Researcher: The target is N-6 DNA methylase from Brachyspira hyodysenteriae.

Target sequence: MNLQNEYKGQFFTPYTLSYVTAKVNISNEILVNNDFIEALEPACGSGGMAIAASQIAEEYGYNYSQKIIWTMNDIDIQCVYMSYIQCNLTGIAAVIQHADTLSMKVYDRFYTAAYILNNCCSRIASKRLENRILSAIKNIQKN

Starting binder: MKEFLKKLFKMSLKERKEFLEKMNSKGNGFAKFLKETYSLEELKEMAEITSEIMAEELKEKKN

Computed backbone of the complex, before any changes:
Amino acid sequence: MNLQNEYKGQFFTPYTLSYVTAKVNISNEILVNNDFIEALEPACGSGGMAIAASQIAEEYGYNYSQKIIWTMNDIDIQCVYMSYIQCNLTGIAAVIQHADTLSMKVYDRFYTAAYILNNCCSRIASKRLENRILSAIKNIQKN
Amino acid sequence: MKEFLKKLFKMSLKERKEFLEKMNSKGNGFAKFLKETYSLEELKEMAEITSEIMAEELKEKKN
Repeated sequence: MNLQNEYKGQFFTPYTLSYVTAKVNISNEILVNNDFIEALEPACGSGGMAIAASQIAEEYGYNYSQKIIWTMNDIDIQCVYMSYIQCNLTGIAAVIQHADTLSMKVYDRFYTAAYILNNCCSRIASKRLENRILSAIKNIQKN
Repeated sequence: MKEFLKKLFKMSLKERKEFLEKMNSKGNGFAKFLKETYSLEELKEMAEITSEIMAEELKEKKN
């Protein structure tokens, strides 16, 4: 992959690569089978992957603001602001974190309007609790 | 900078997304445009303004 990017880096856009990557990784089956999915970008840059993935979800007929909930990290505050701007302009539900992924320190969190108004924090918490309960039930039944 | 944001928010959400996709696909990208055009302080201000306007837009759709 990187050899092709190096060979064509000057003439190949990051968004085009982001779009192809999203199309490979996001299927209608994953979206159909889940009320929503959680996506993580540990080094989000300016947010291109989230925009590309939202385009793919929309092409499948889904409201990406409801269907994909993003956590996006970057150490560069300039990238954090640019990601936040782009995600807000497009209605993407995301928390963008000014963070050092290597040290696991989060310096600040920026919640997009869609994230807040779609109650994404509560939705994630509820889903994670449900999964813990189902896992506990499975363990009891197994034993 | 406010006039630029005003133009963007006159577009529908779908139109804005398509605009950003086109800009990002052209090699210069919307992020590159922001980085080259605005200071860090201006980007922070833009982030705050876009969040506020988008919150108003989404609340109106919930009616």

Modeller: Every structure and binding outcome here is a computed prediction, not a measurement.

Researcher: The first variant carries E21Q and K62Y. Binder E21 touches target Y15 and Q55 near the like-charged E58, while binder K62 hydrogen-bonds to target L117's backbone.

Modeller: The pair is predicted to be harmless. Q21 only grazes its neighbours and Y62 bonds to target N118 instead, so gains and losses may cancel. The starting design remains the incumbent.

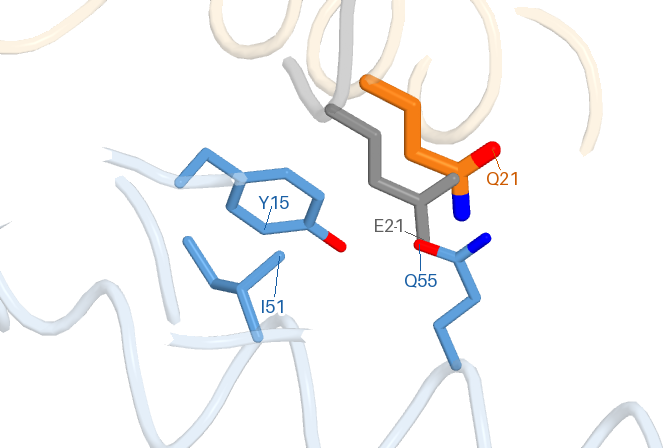
E21Q beside target Y15, I51 and Q55, with the old side chain gray, the new orange and target residues blue. Only one of the repeated predictions is pictured each time, with dashes for its possible hydrogen bonds; the description keeps to bonds found in a majority of the models.

Researcher: What about L13E with E21K? Binder L13 rests on target T90.

Modeller: That ranks worse. E13 finds no steady partner, K21 merely brushes target Q55, and binder R16 loses its hydrogen bond to target L89's backbone. A charge probably suits position 13 poorly.

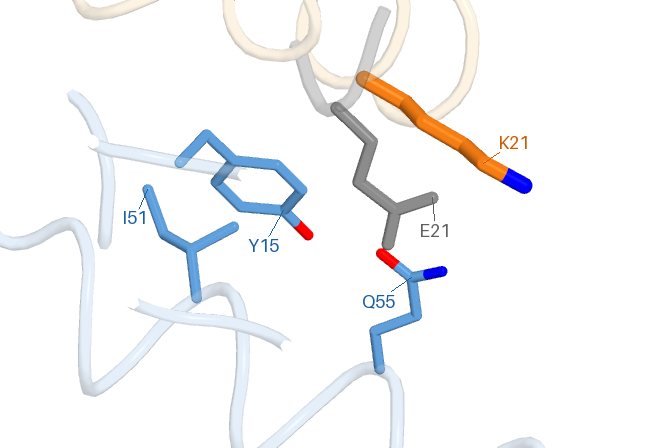
E21K beside target Y15, I51 and Q55.

Researcher: Next are N24I and L58I. Binder N24 touches target Y15 and hydrogen-bonds to Q86; binder L58 meets target A113, A114 and L117.

Modeller: They are predicted to weaken binding. Both isoleucines keep the packing partners, but I24 cannot make the hydrogen bond, which may contribute.

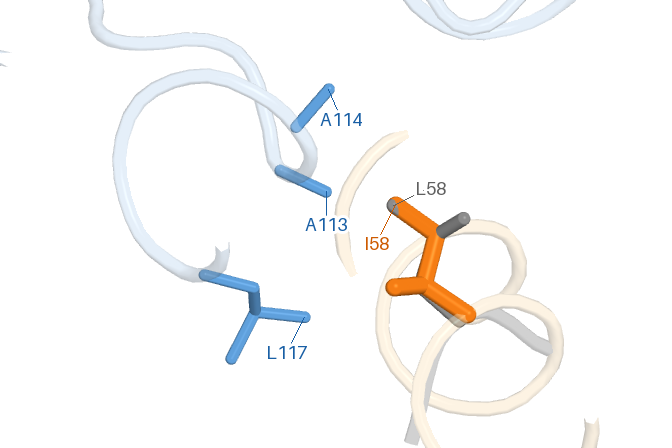
L58I beside target A113, A114 and L117.

Researcher: And K17A with L43V? Binder K17 lies against target S54, Y64 and T90 and salt-bridges E58. Binder L43 touches target Q78 and Y81.

Modeller: The ranking hardly moves. A17 keeps only target T90 and V43 makes glancing contacts, while binder A31 and K35 gain target M82. The salt bridge appears dispensable.

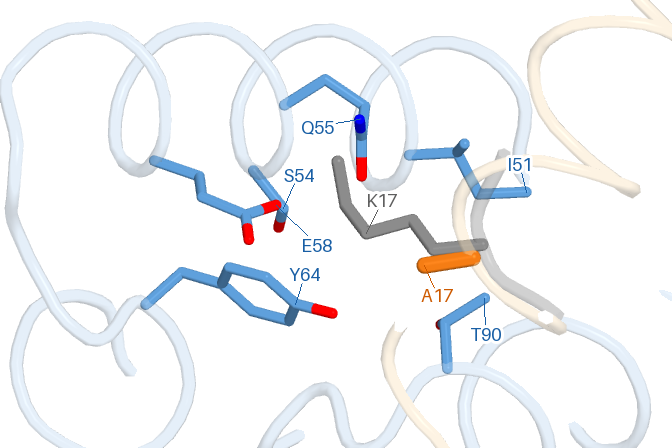
K17A beside target I51, S54, Q55, E58, Y64 and T90.

Researcher: How do F9Y and L13I fare? Binder F9 sits on target L89, and binder L13 on target T90.

Modeller: They are expected neither to help nor to hurt. Each keeps its partner, presumably because the ring and the aliphatic side chain survive.

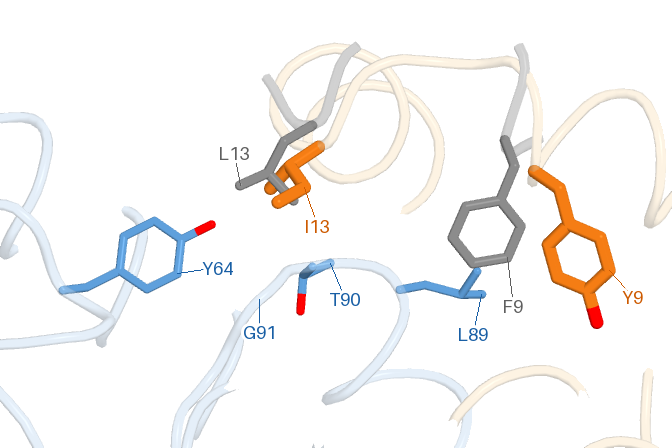
L13I and F9Y beside target Y64, L89, T90 and G91.

Researcher: Consider R16E and K44E. Binder R16 bonds to target L89's backbone, and binder K44 leans on target Y81.

Modeller: These are predicted to impair binding severely, and no reliable bound arrangement emerges. Glutamate cannot replace arginine as a hydrogen-bond donor, though either charge reversal could be responsible.

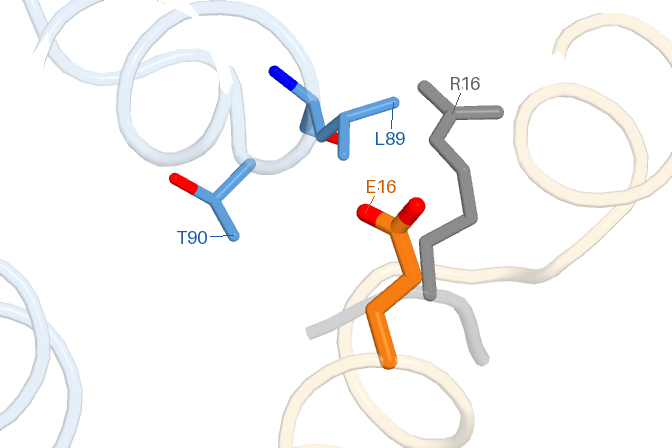
R16E beside target L89 and T90, with the variant overlaid on the earlier pose.

Researcher: Suppose those same residues change through R16P and K44G.

Modeller: That ranks far worse than the incumbent. The binder shifts, with P16 skimming target E58 and Y64, and G44 scarcely reaching target Y81. Both substitutions tend to destabilize helices, a plausible cause alongside the lost hydrogen bond.

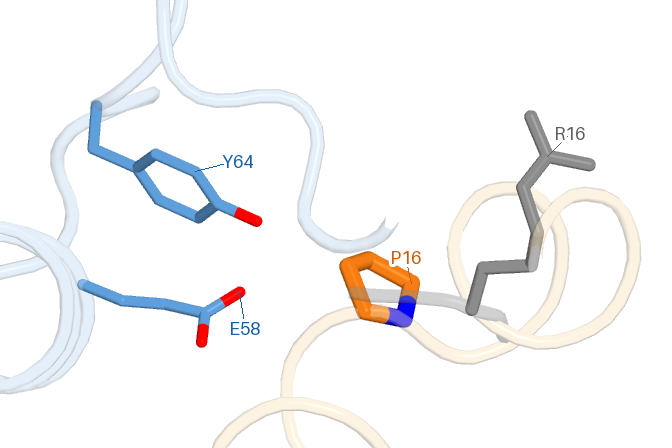
R16P beside target E58 and Y64, with the old binder overlaid on the new pose.

Researcher: What happens with N24D and A31L? Binder N24 contacts target Y15 and Q86; binder A31 just grazes target S46, M82 and Q86.

Modeller: Predicted binding is about unchanged. L31 reaches target F12, C44, M82 and Q86, while D24 keeps Y15 but loses the bond to Q86. The added packing may offset that loss.

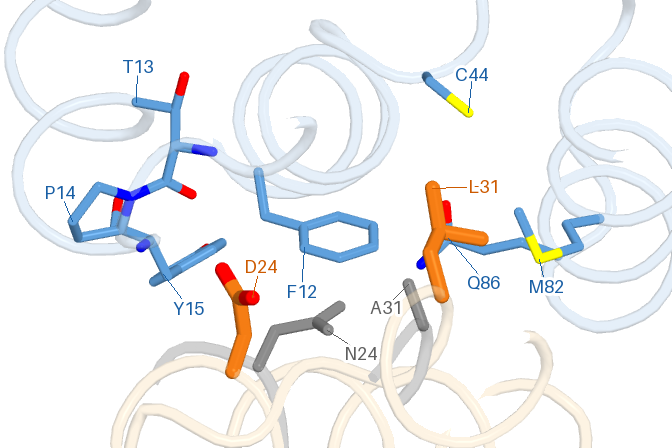
A31L and N24D beside target F12, T13, P14, Y15, C44, M82 and Q86.

Researcher: Take L8H with E21A. Binder L8 touches target L89, and binder E21 touches target Y15 and Q55.

Modeller: This is expected to hurt badly. H8 nearly leaves target L89, and A21 retains only target Y15. Thinner hydrophobic cover on L89 could matter, but neither mutation is isolated.

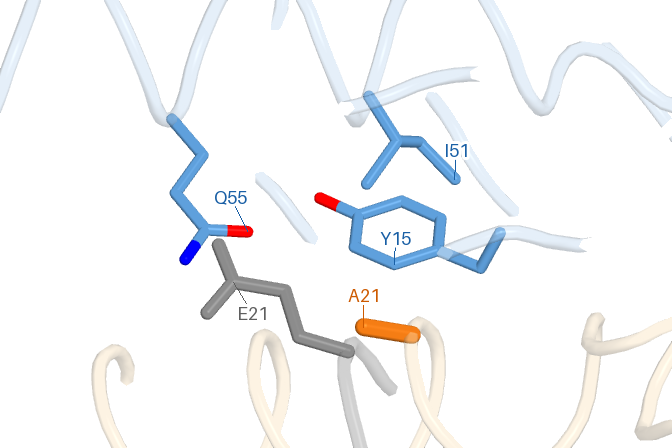
E21A beside target Y15, I51 and Q55.

Researcher: How about K17R and L43F? Binder K17 has the salt bridge to target E58, and binder L43 meets target Q78 and Y81.

Modeller: The variant is predicted to be harmful. R17 keeps the bridge, Y64 and T90 on the target but drops S54, while F43 adds target M82. These contacts don't clearly explain the decline.

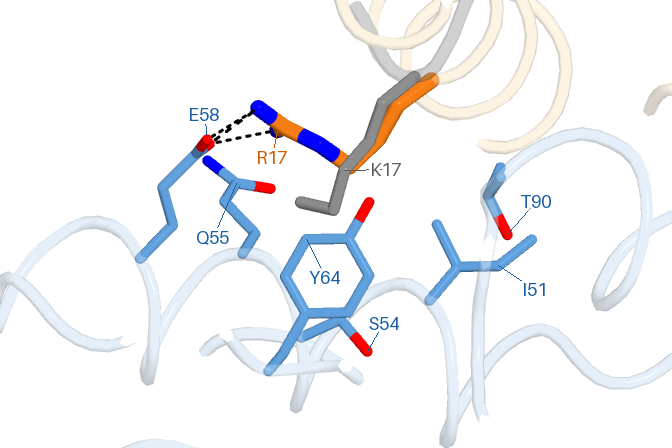
K17R beside target I51, S54, Q55, E58, Y64 and T90.

Researcher: And K17F with E21K? The original binder residues both lie near target E58, one attracted and one repelled.

Modeller: Together they are predicted to strengthen binding, and this becomes the incumbent. F17 spreads over target I51, S54, Q55, Y64 and T90, while K21 touches target Y15 and Q55. The ring probably fills this patch better, and the like-charge pairing is gone. E21K ranked worse alongside L13E, so it guarantees nothing by itself.

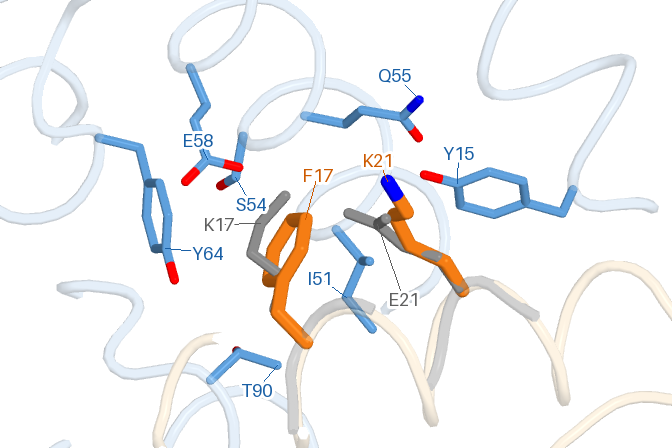
K17F and E21K beside target Y15, I51, S54, Q55, E58, Y64 and T90.

Researcher: On that background, what of L13A and A47P? Binder L13 touches target T90; binder A47 meets target Y84 and I85.

Modeller: The ranking falls sharply, with no dependable placement of the binder. Proline likely disrupts its fourth helix, and shortening residue 13 may add to the damage.

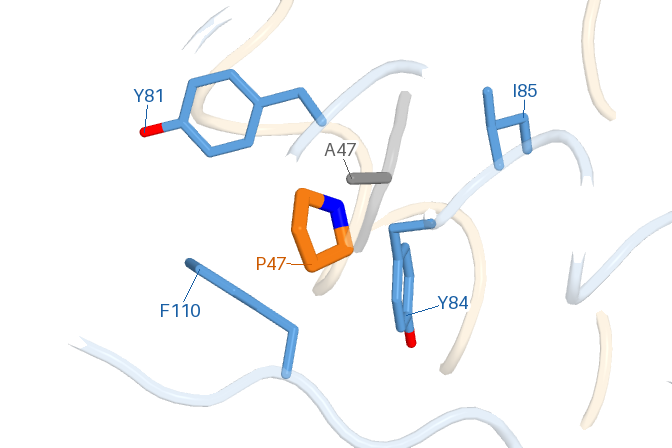
A47P beside target Y81, Y84, I85 and F110.

Researcher: Now S51G and A55I. Binder S51 packs against and hydrogen-bonds to target Y84; binder A55 hardly reaches target A113 and L117.

Modeller: This ranks level with the incumbent. G51 loses the bond while I55 settles against target A113, I116 and L117, possibly an even trade.

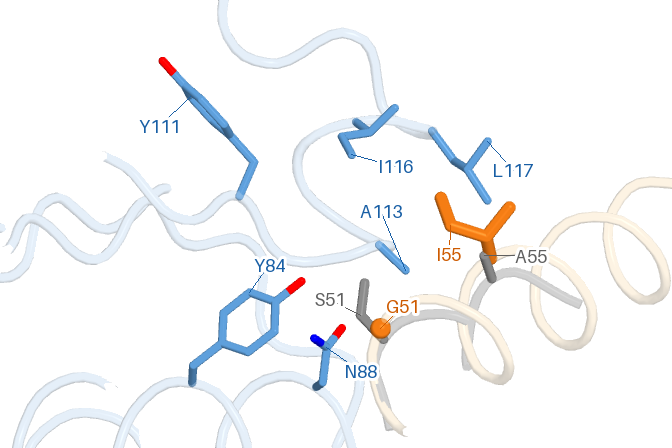
S51G and A55I beside target Y84, N88, Y111, A113, I116 and L117.

Researcher: What about L20V and A31L? In the incumbent, binder L20 touches target Q86, L89 and T90, and binder A31 touches target F12, S46 and M82.

Modeller: They are predicted to improve binding and are carried forward. V20 meets target I51, Q86 and T90, L31 meets target M82 and Q86, and binder S25 gains target Y15. The smaller valine and larger leucine may seat the binder more snugly. A31L was neutral with N24D, so the credit stays with the pair.

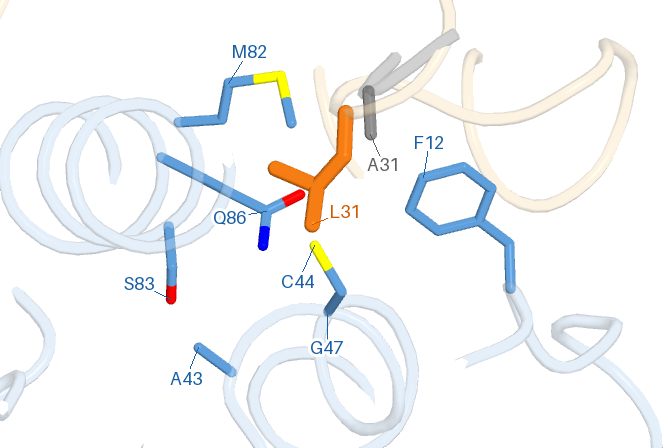
A31L beside target F12, A43, C44, G47, M82, S83 and Q86.

Researcher: Then F9P and F30H? Both binder phenylalanines touch target L89, and F30 also touches target Q86.

Modeller: A large loss of binding is predicted. Neither replacement holds a steady contact. Removing both rings probably uncovers target L89, and proline may also distort the binder's first helix.

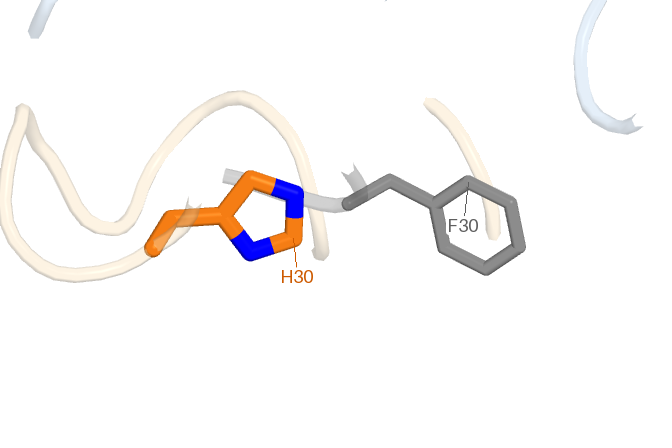
F30H, with the old binder overlaid on the new pose and no target residue close enough to draw.

Researcher: And R16M with K62R? Binder R16 and K62 hydrogen-bond to the target backbone at L89 and L117, respectively.

Modeller: That ranks much worse. M16 touches target L89 without bonding, R62 only brushes target L117, and binder N24 loses its bond to target Q86. Every variant replacing R16 fares very poorly, suggesting its hydrogen bond matters, though each carries a second mutation.

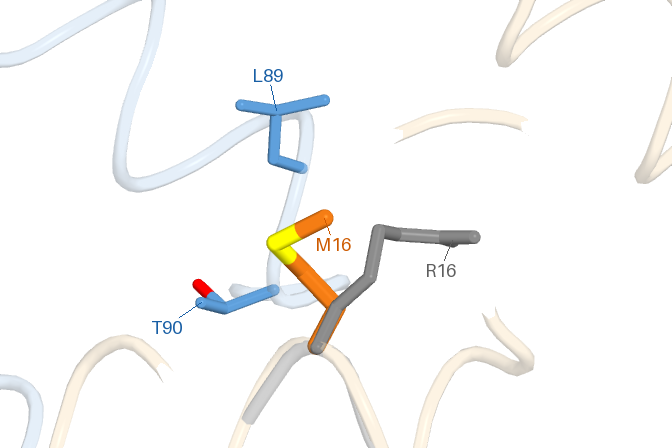
R16M beside target L89 and T90.

Researcher: Which design comes out best?

Modeller: The one carrying K17F, L20V, E21K and A31L. It ranks better than the start, and its interface is predicted with confidence.

Final binder: MKEFLKKLFKMSLKERFEFVKKMNSKGNGFLKFLKETYSLEELKEMAEITSEIMAEELKEKKN

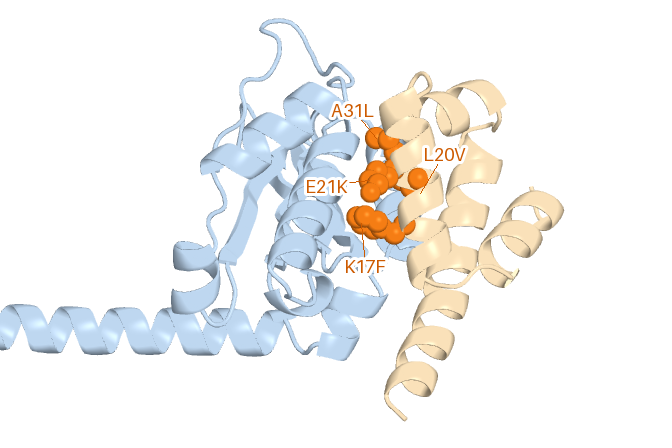
The final complex, with the target pale blue, the binder pale orange and changed side chains as orange spheres.

Researcher: So what does this target want from a binder?

Modeller: The predictions favor hydrophobic cover around target L89 and T90, from binder L8, F30, an aromatic residue at 9 and leucine or isoleucine at 13, with binder R16 bonding to the backbone there. They favor binder F17, paired with K21, over the target patch from I51 to Y64, and binder V20 with L31 around target Q86, where binder N24 supplies a hydrogen bond. The binder's long fourth helix runs along target Y81, Y84 and I85 to L117, using mostly nonpolar side chains such as L43, A47 and L58.

The predictions argue against helix-breaking prolines, polar replacements around target L89 and T90, and losing binder R16. Since the mutations all come in pairs, these preferences for individual positions remain inferences.